Student: The target is an acylphosphatase from Lactobacillales, with this sequence: MRKKLVFHGKLSEGGVKYVAQRYAMQFHLTGVSSRGPEGTVVAEVQGNEDAIDQFKKKMAAGNQFFSVDKIDEETIPEIDEKMFRIG

The starting design is this minibinder: SDDFPGNLTPEQKMAVVIMTLARLRERGKSTSKVSDEELRRLVRNAPEDATARGVRRAVLKIYARAQ

Predicted complex (target, then binder):
């Protein structure tokens, strides 16, 4: 399963793309994280559905350096890839 | 492994800090005794060739002193 996630919130600091990468690696997800329009961060995540749910929970929890107010979610076609990269 | 080869950018170092704090919280440890600015300073002052393991160890050392 592959999902496009759009994170909204206070995301200008805290290395949000790289935090996403480290959680994705922890949950054995492939994909990409990048800056999106209007201060968003966009992540495409591919793998087990329960792993995607854990990834979403960890990101939504936030921390003292960034906060997540909303996650927009869309299921998208899977692709052949082996890693989680920074876009 | 939770380490990446090569030199870390400041953003990558901050991500290591954040992940270390998350681990402390999962183990029931307080993370409020060290200020955000002290953690930013740790990242700015880290050696250019610091590894993820090195950054994590530096964070853990600061929290050990704050206890």
């Amino acid at each position: 399963m592959r999902k496009k996630l759009v994170f909204h919130g206070k995301l200008s600091e805290g290395g949000v793309k790289y935090v996403a990468q480290r959680y994705a690696m922890q949950f054995h997800l492939t994909g990409v994280s990048s800056r999106g329009p209007e201060g968003t961060v966009v992540a495409e995540v591919q793998g087990n559905e329960d792993a995607i749910d854990q990834f979403k929970k960890k990101m939504a929890a936030g921390n003292q350096f960034f906060s997540v107010d909303k996650i927009d979610e869309e299921t998208i076609p899977e692709i052949d890839e082996k890693m989680f990269r920074i876009g | 492994s939770d380490d990446f080869p090569g030199n870390l950018t400041p953003e990558q170092k901050m991500a290591v800090v954040i992940m270390t704090l998350a681990r402390l919280r999962e183990r029931g440890k307080s993370t409020s005794k060290v200020s955000d600015e002290e953690l930013r300073r740790l990242v700015r002052n880290a050696p250019e060739d610091a590894t993820a393991r090195g950054v994590r160890r530096a964070v853990l050392k600061i929290y050990a002193r704050a206890q």

Tutor: All structures and binding changes here are computed predictions, with nothing measured in a lab.

Student: How do E11D and A22G together compare with the starting design?

Tutor: They probably match it. On the binder's first helix, E11 lies against target G15 and Y18. The shorter D11 touches target G14 and Y18 but sits near the like charge of target E13. Binder A22 only grazes target Y23, and glycine gives that up. Small gains and losses elsewhere may cancel, and the start remains the running best.

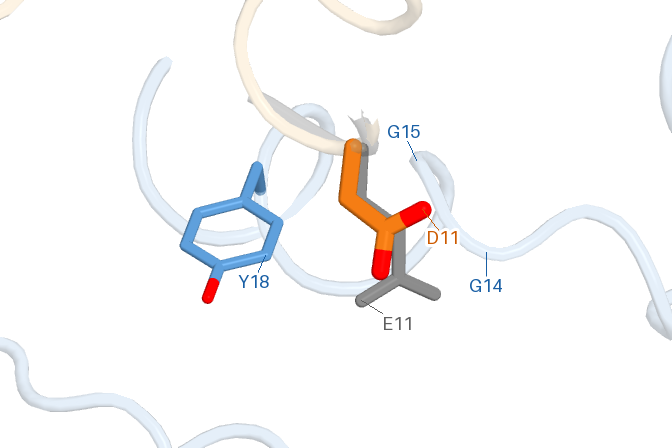
E11D beside target G14, G15 and Y18, with the old side chain gray, the new one orange and target residues blue. Dashes in these pictures mark polar contacts in a single prediction; some don't hold up in repeat predictions, and the text doesn't count them.

Student: Are F4Y and M14F positive, negative or null for affinity?

Tutor: Null, the predictions say. In the binder's opening loop, F4 rests on target R22, and tyrosine also reaches target Y18. On the first helix, F14 covers target G14 and F65 just as methionine does. The new rings seem to fit without adding much, and neither is kept.

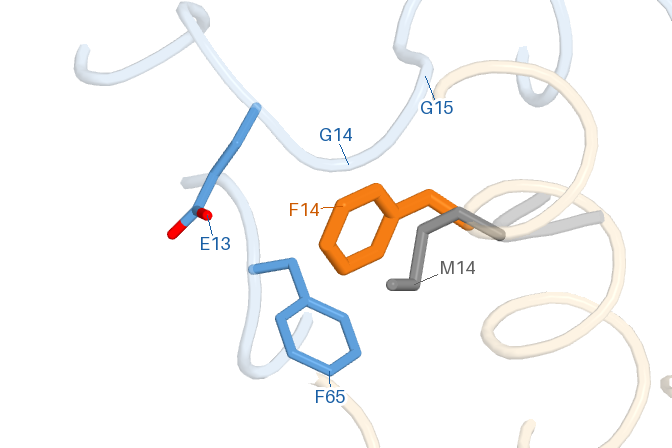
M14F with target E13, G14, G15 and F65.

Student: True or false: L21S changes binding very little.

Tutor: False; predicted binding deteriorates sharply. Binder L21, on the first helix, only brushes target Q64, yet with serine the binder has no reliable placement. So slight a contact doesn't explain the loss. The leucine may support the binder's own fold, and it stays.

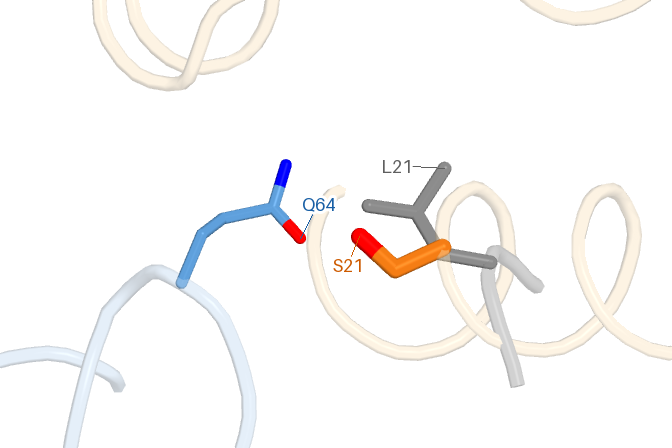
L21S near target Q64, overlaid on the earlier design's pose.

Student: How does A22E fare against the running best?

Tutor: It probably does about as well. Where the binder's alanine hardly reaches target Y23, glutamate packs and hydrogen-bonds with it and forms a salt bridge to target K58. Binder D3 also pairs with target R22. Exposed polar contacts may only repay the cost of shedding water, and the replacement is not adopted.

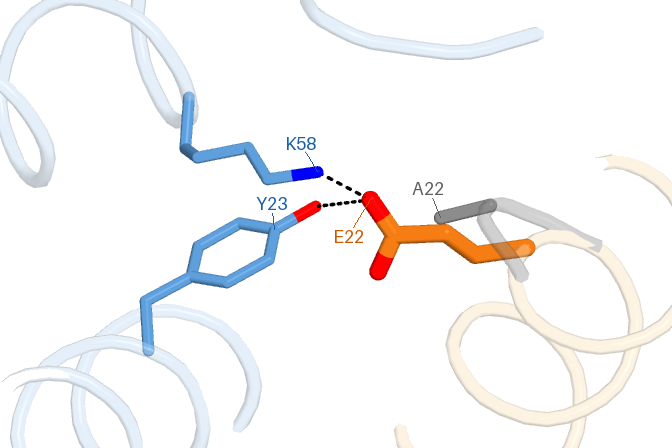
A22E with target Y23 and K58.

Student: How would you rate A15S with R40D?

Tutor: Strongly negative for predicted affinity. Binder A15 sits against target Y18, while R40, on the second helix, pairs with target E13 and lies on F65. The variant has no dependable pose. Serine makes a nonpolar contact polar, and aspartate could repel target E13, but I can't separate their effects.

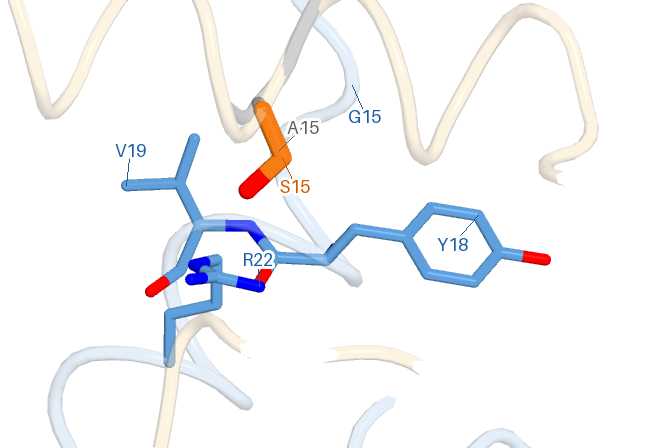
A15S overlaid on the earlier pose, with target G15, Y18, V19 and R22.

Student: Is it true that D36W makes little difference?

Tutor: No, binding is predicted to be much weaker. Binder D36, on the second helix, hydrogen-bonds to target Q64 and packs against both Q64 and F65. Tryptophan keeps the packing but loses the hydrogen bond, and its bulk may sit poorly against this target loop.

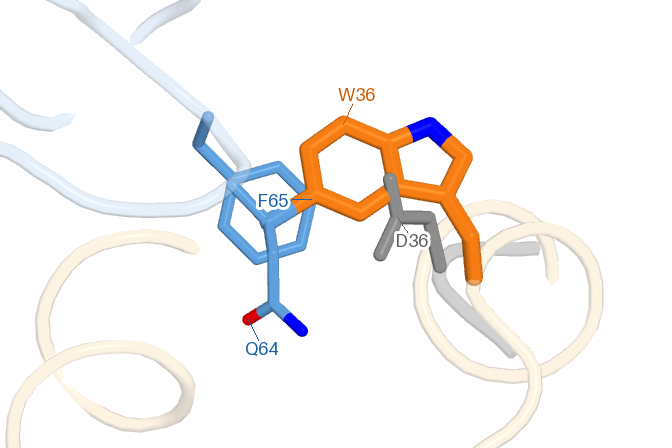
D36W beside target Q64 and F65.

Student: Evaluate R25Y together with L39F.

Tutor: The pair probably falls far short of the running best. Binder R25, on the first helix, skims target N63 and Q64, and L39, on the second, packs against target F65. With both made aromatic, no trustworthy pose emerges. Crowding around that target loop is plausible, though either replacement could be responsible.

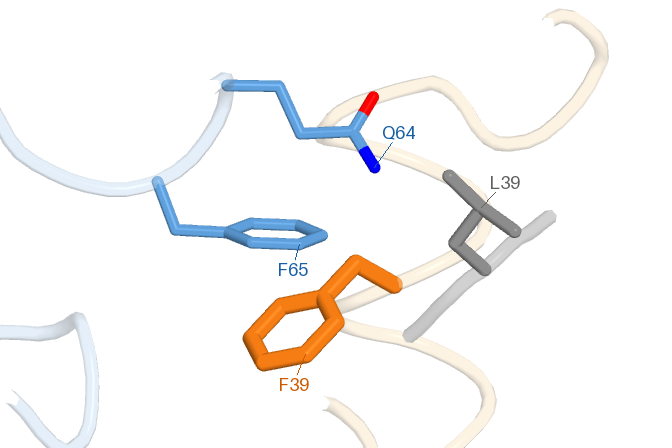
L39F with target Q64 and F65.

Student: What rating does M14Q get?

Tutor: Negative, most likely, for predicted affinity. Binder M14 lies on target G14 and F65. Glutamine still touches F65 and adds hydrogen bonds to target E13 and the backbone of G14 and G15, while binder I18 loses target G14 and binder D36 loses F65. Since the variant carrying phenylalanine here holds level, I infer that a nonpolar side chain suits this spot better than extra hydrogen bonds do.

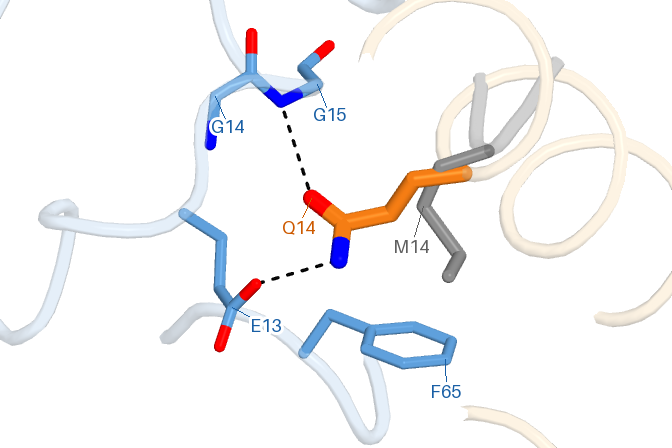
M14Q with target E13, G14, G15 and F65.

Student: True or false: A15F leaves binding much the same.

Tutor: False; modelled binding weakens. The ring extends the binder's contact from target Y18 to V19 and R22. However, binder I18 comes away from target V19 and F66, and binder F4 from R22. The larger side chain seems to gain its contacts at its neighbors' expense.

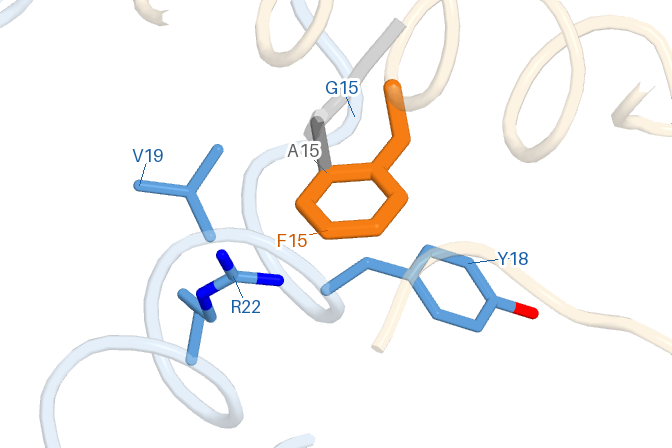
A15F among target G15, Y18, V19 and R22.

Student: How does D36H compare with the running best?

Tutor: It probably underperforms it. Histidine preserves the aspartate's hydrogen bond and packing at target Q64 and F65, and adds a bond to the Q64 backbone. Meanwhile, binder R23 ends up near the like charge of target R22. That repulsion may contribute, and together with tryptophan, the result suggests that rings are unwelcome at binder position 36.

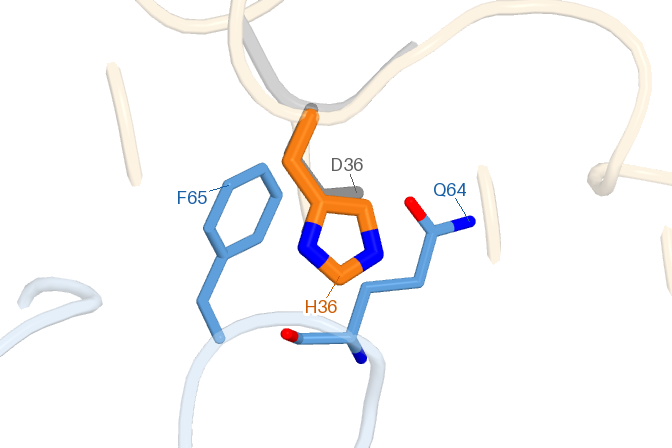
D36H beside target Q64 and F65.

Student: Is I18Y positive, negative or null?

Tutor: Heavily negative for expected affinity. Binder I18, midway along the first helix, nestles among target G14, V19, N63, F65 and F66. With tyrosine, the binder finds no convincing position. This largely hydrophobic hollow presumably cannot take a longer ring tipped with a hydroxyl.

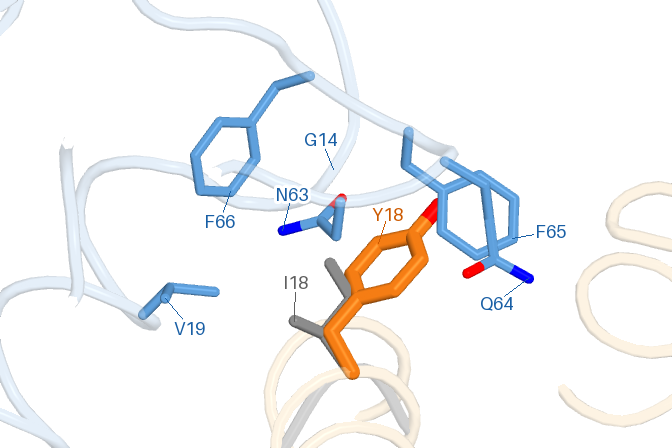
I18Y overlaid on the earlier pose, among target G14, V19, N63, Q64, F65 and F66.

Student: Would it be true to say L21R with R40Y changes little?

Tutor: No, predicted binding declines. The binder adopts a different pose, in which neither new residue holds a lasting contact with the target. Gone are L21's light touch on target Q64 and R40's hold on target E13 and F65. Either replacement might cause the shift.

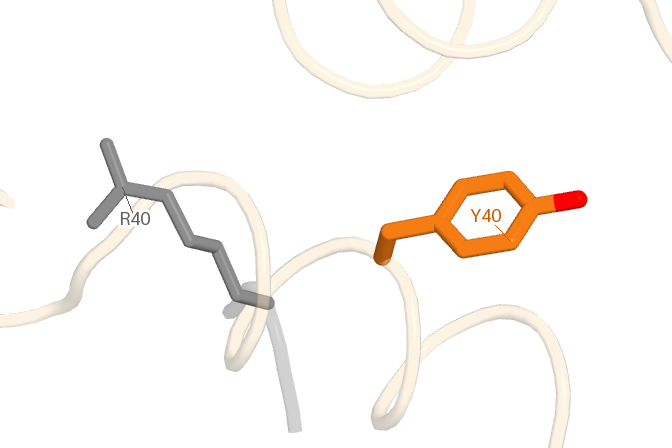
R40Y with the old binder overlaid on the new pose and no target residue close enough to draw.

Student: How do you assess A15L?

Tutor: It probably does far worse than the running best. Replacing the binder's small methyl group against target Y18 with leucine leaves no credible pose. Like phenylalanine, it suggests that room is tight here, although the contacts don't explain why leucine fares worse than the larger ring.

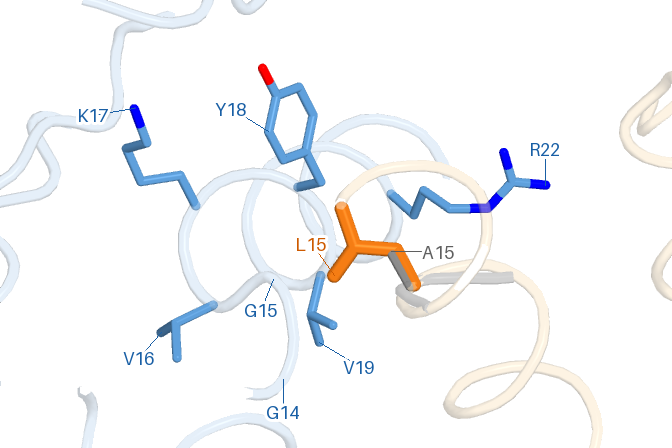
A15L overlaid on the earlier pose, beside target G14 through V19 and R22.

Student: Rate V16I with D36S for affinity.

Tutor: Positive, according to the prediction. Binder V16, on the first helix, has no regular target contact, and isoleucine just reaches target R22. Serine at 36 keeps the hydrogen bond to target Q64 and the contact with F65, without otherwise packing on Q64. A small polar group may suit that loop, but neither replacement is tested alone. Both carry forward into a new running best.

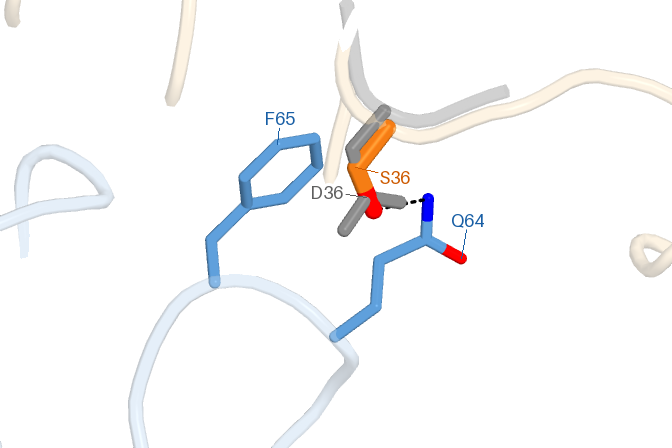
D36S beside target Q64 and F65.

Student: True or false: adding R40M and R56Q has little effect.

Tutor: False; computed binding gets worse. Methionine keeps binder R40's contact with target F65 but cannot form its salt bridge to E13. On the binder's third helix, R56 sits near the like charge of target R22, and glutamine has no consistent target contact. Removing that repulsion should help, so the lost salt bridge is the likelier cause, though this is unproven. Both arginines stay.

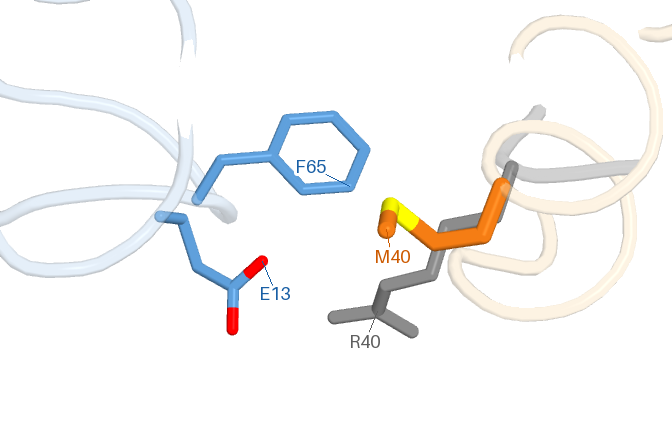
R40M with target E13 and F65.

Student: How does E11S measure up to the running best?

Tutor: It probably outperforms it by a wide margin. In the running best, binder E11 touches target G15 and Y18 and forms a salt bridge with target R35. Serine gives up that bridge, hydrogen-bonds to the backbone of target G14, and packs against G14 and Y18. Elsewhere, binder R23 gains a hydrogen bond to target Q26, and the backbone of binder V34 gains one to target Q64, although binder I18 loses target G14.

A short, neutral side chain may let the helix settle better. The earlier aspartate is short too, but brings a negative charge near target E13. E11S joins the running best.

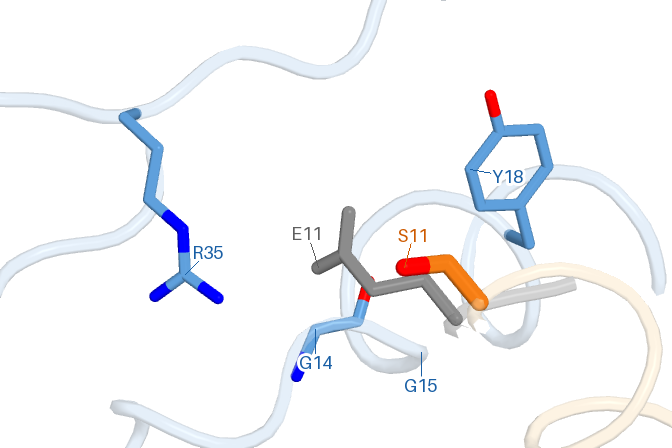
E11S with target G14, G15, Y18 and R35.

Student: Where do Q12L and R25D fall: positive, negative or null?

Tutor: Very negative for predicted affinity. Leucine at binder position 12 packs on target Y18, as glutamine does, while aspartate loses R25's faint touch on target G62 and N63. Binder L21 now packs on target Q64, but binder I18 loses target N63 and binder R23 loses its bond to target Q26. The first helix may have shifted, and the blame can't be assigned to one replacement. Neither is kept.

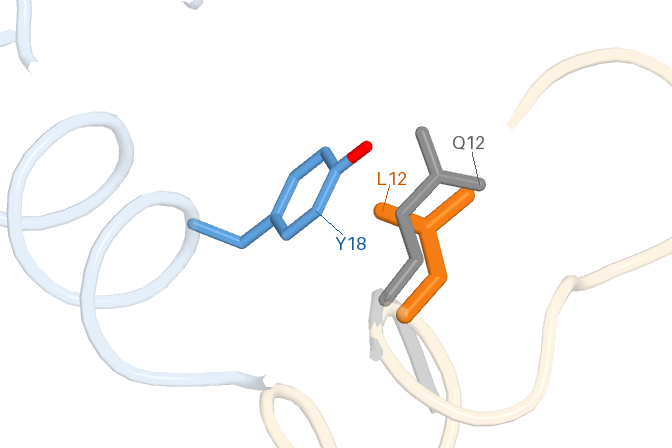
Q12L against target Y18.

Student: Which design is best overall?

Tutor: The one carrying E11S, V16I and D36S, which has a confidently modelled interface and is predicted to bind far better than the start: SDDFPGNLTPSQKMAIVIMTLARLRERGKSTSKVSSEELRRLVRNAPEDATARGVRRAVLKIYARAQ

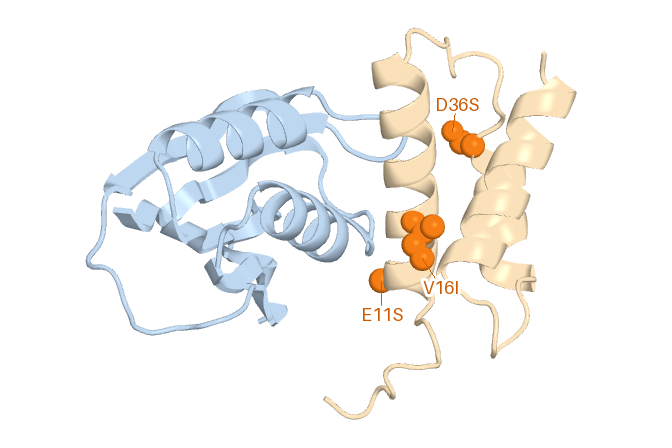
The whole final complex, with the target pale blue, the binder pale orange and the side chains that differ from the start as orange spheres.

Student: What does this target want from a binder?

Tutor: The predictions favor a nonpolar core around target V19, F65 and F66. Binder I18 fills that hollow, with M14 and L39 against target F65 and M19 against target R22 and Y23. Position 14 appears to need a hydrophobic side chain, and position 15, facing target Y18 and V19, does best as alanine. L21 is worth keeping despite its slight contact.

At the edges, they favor small, neutral hydrogen-bonding residues: serine at binder 11 for the target G14 backbone and, less certainly, serine at 36 for target Q64. Binder Q12 rests on target Y18, R23 bonds to target Q26, and E26 pairs with target K58. Arginine remains the choice at binder 40, though it is only replaced alongside other changes, and in the final design it packs on target F65 without the E13 salt bridge.

The predictions argue against bulk at binder positions 15, 18 and 36, against glutamine at 14 or serine at 21, and against expecting extra contacts to help when they disturb the packing already in place.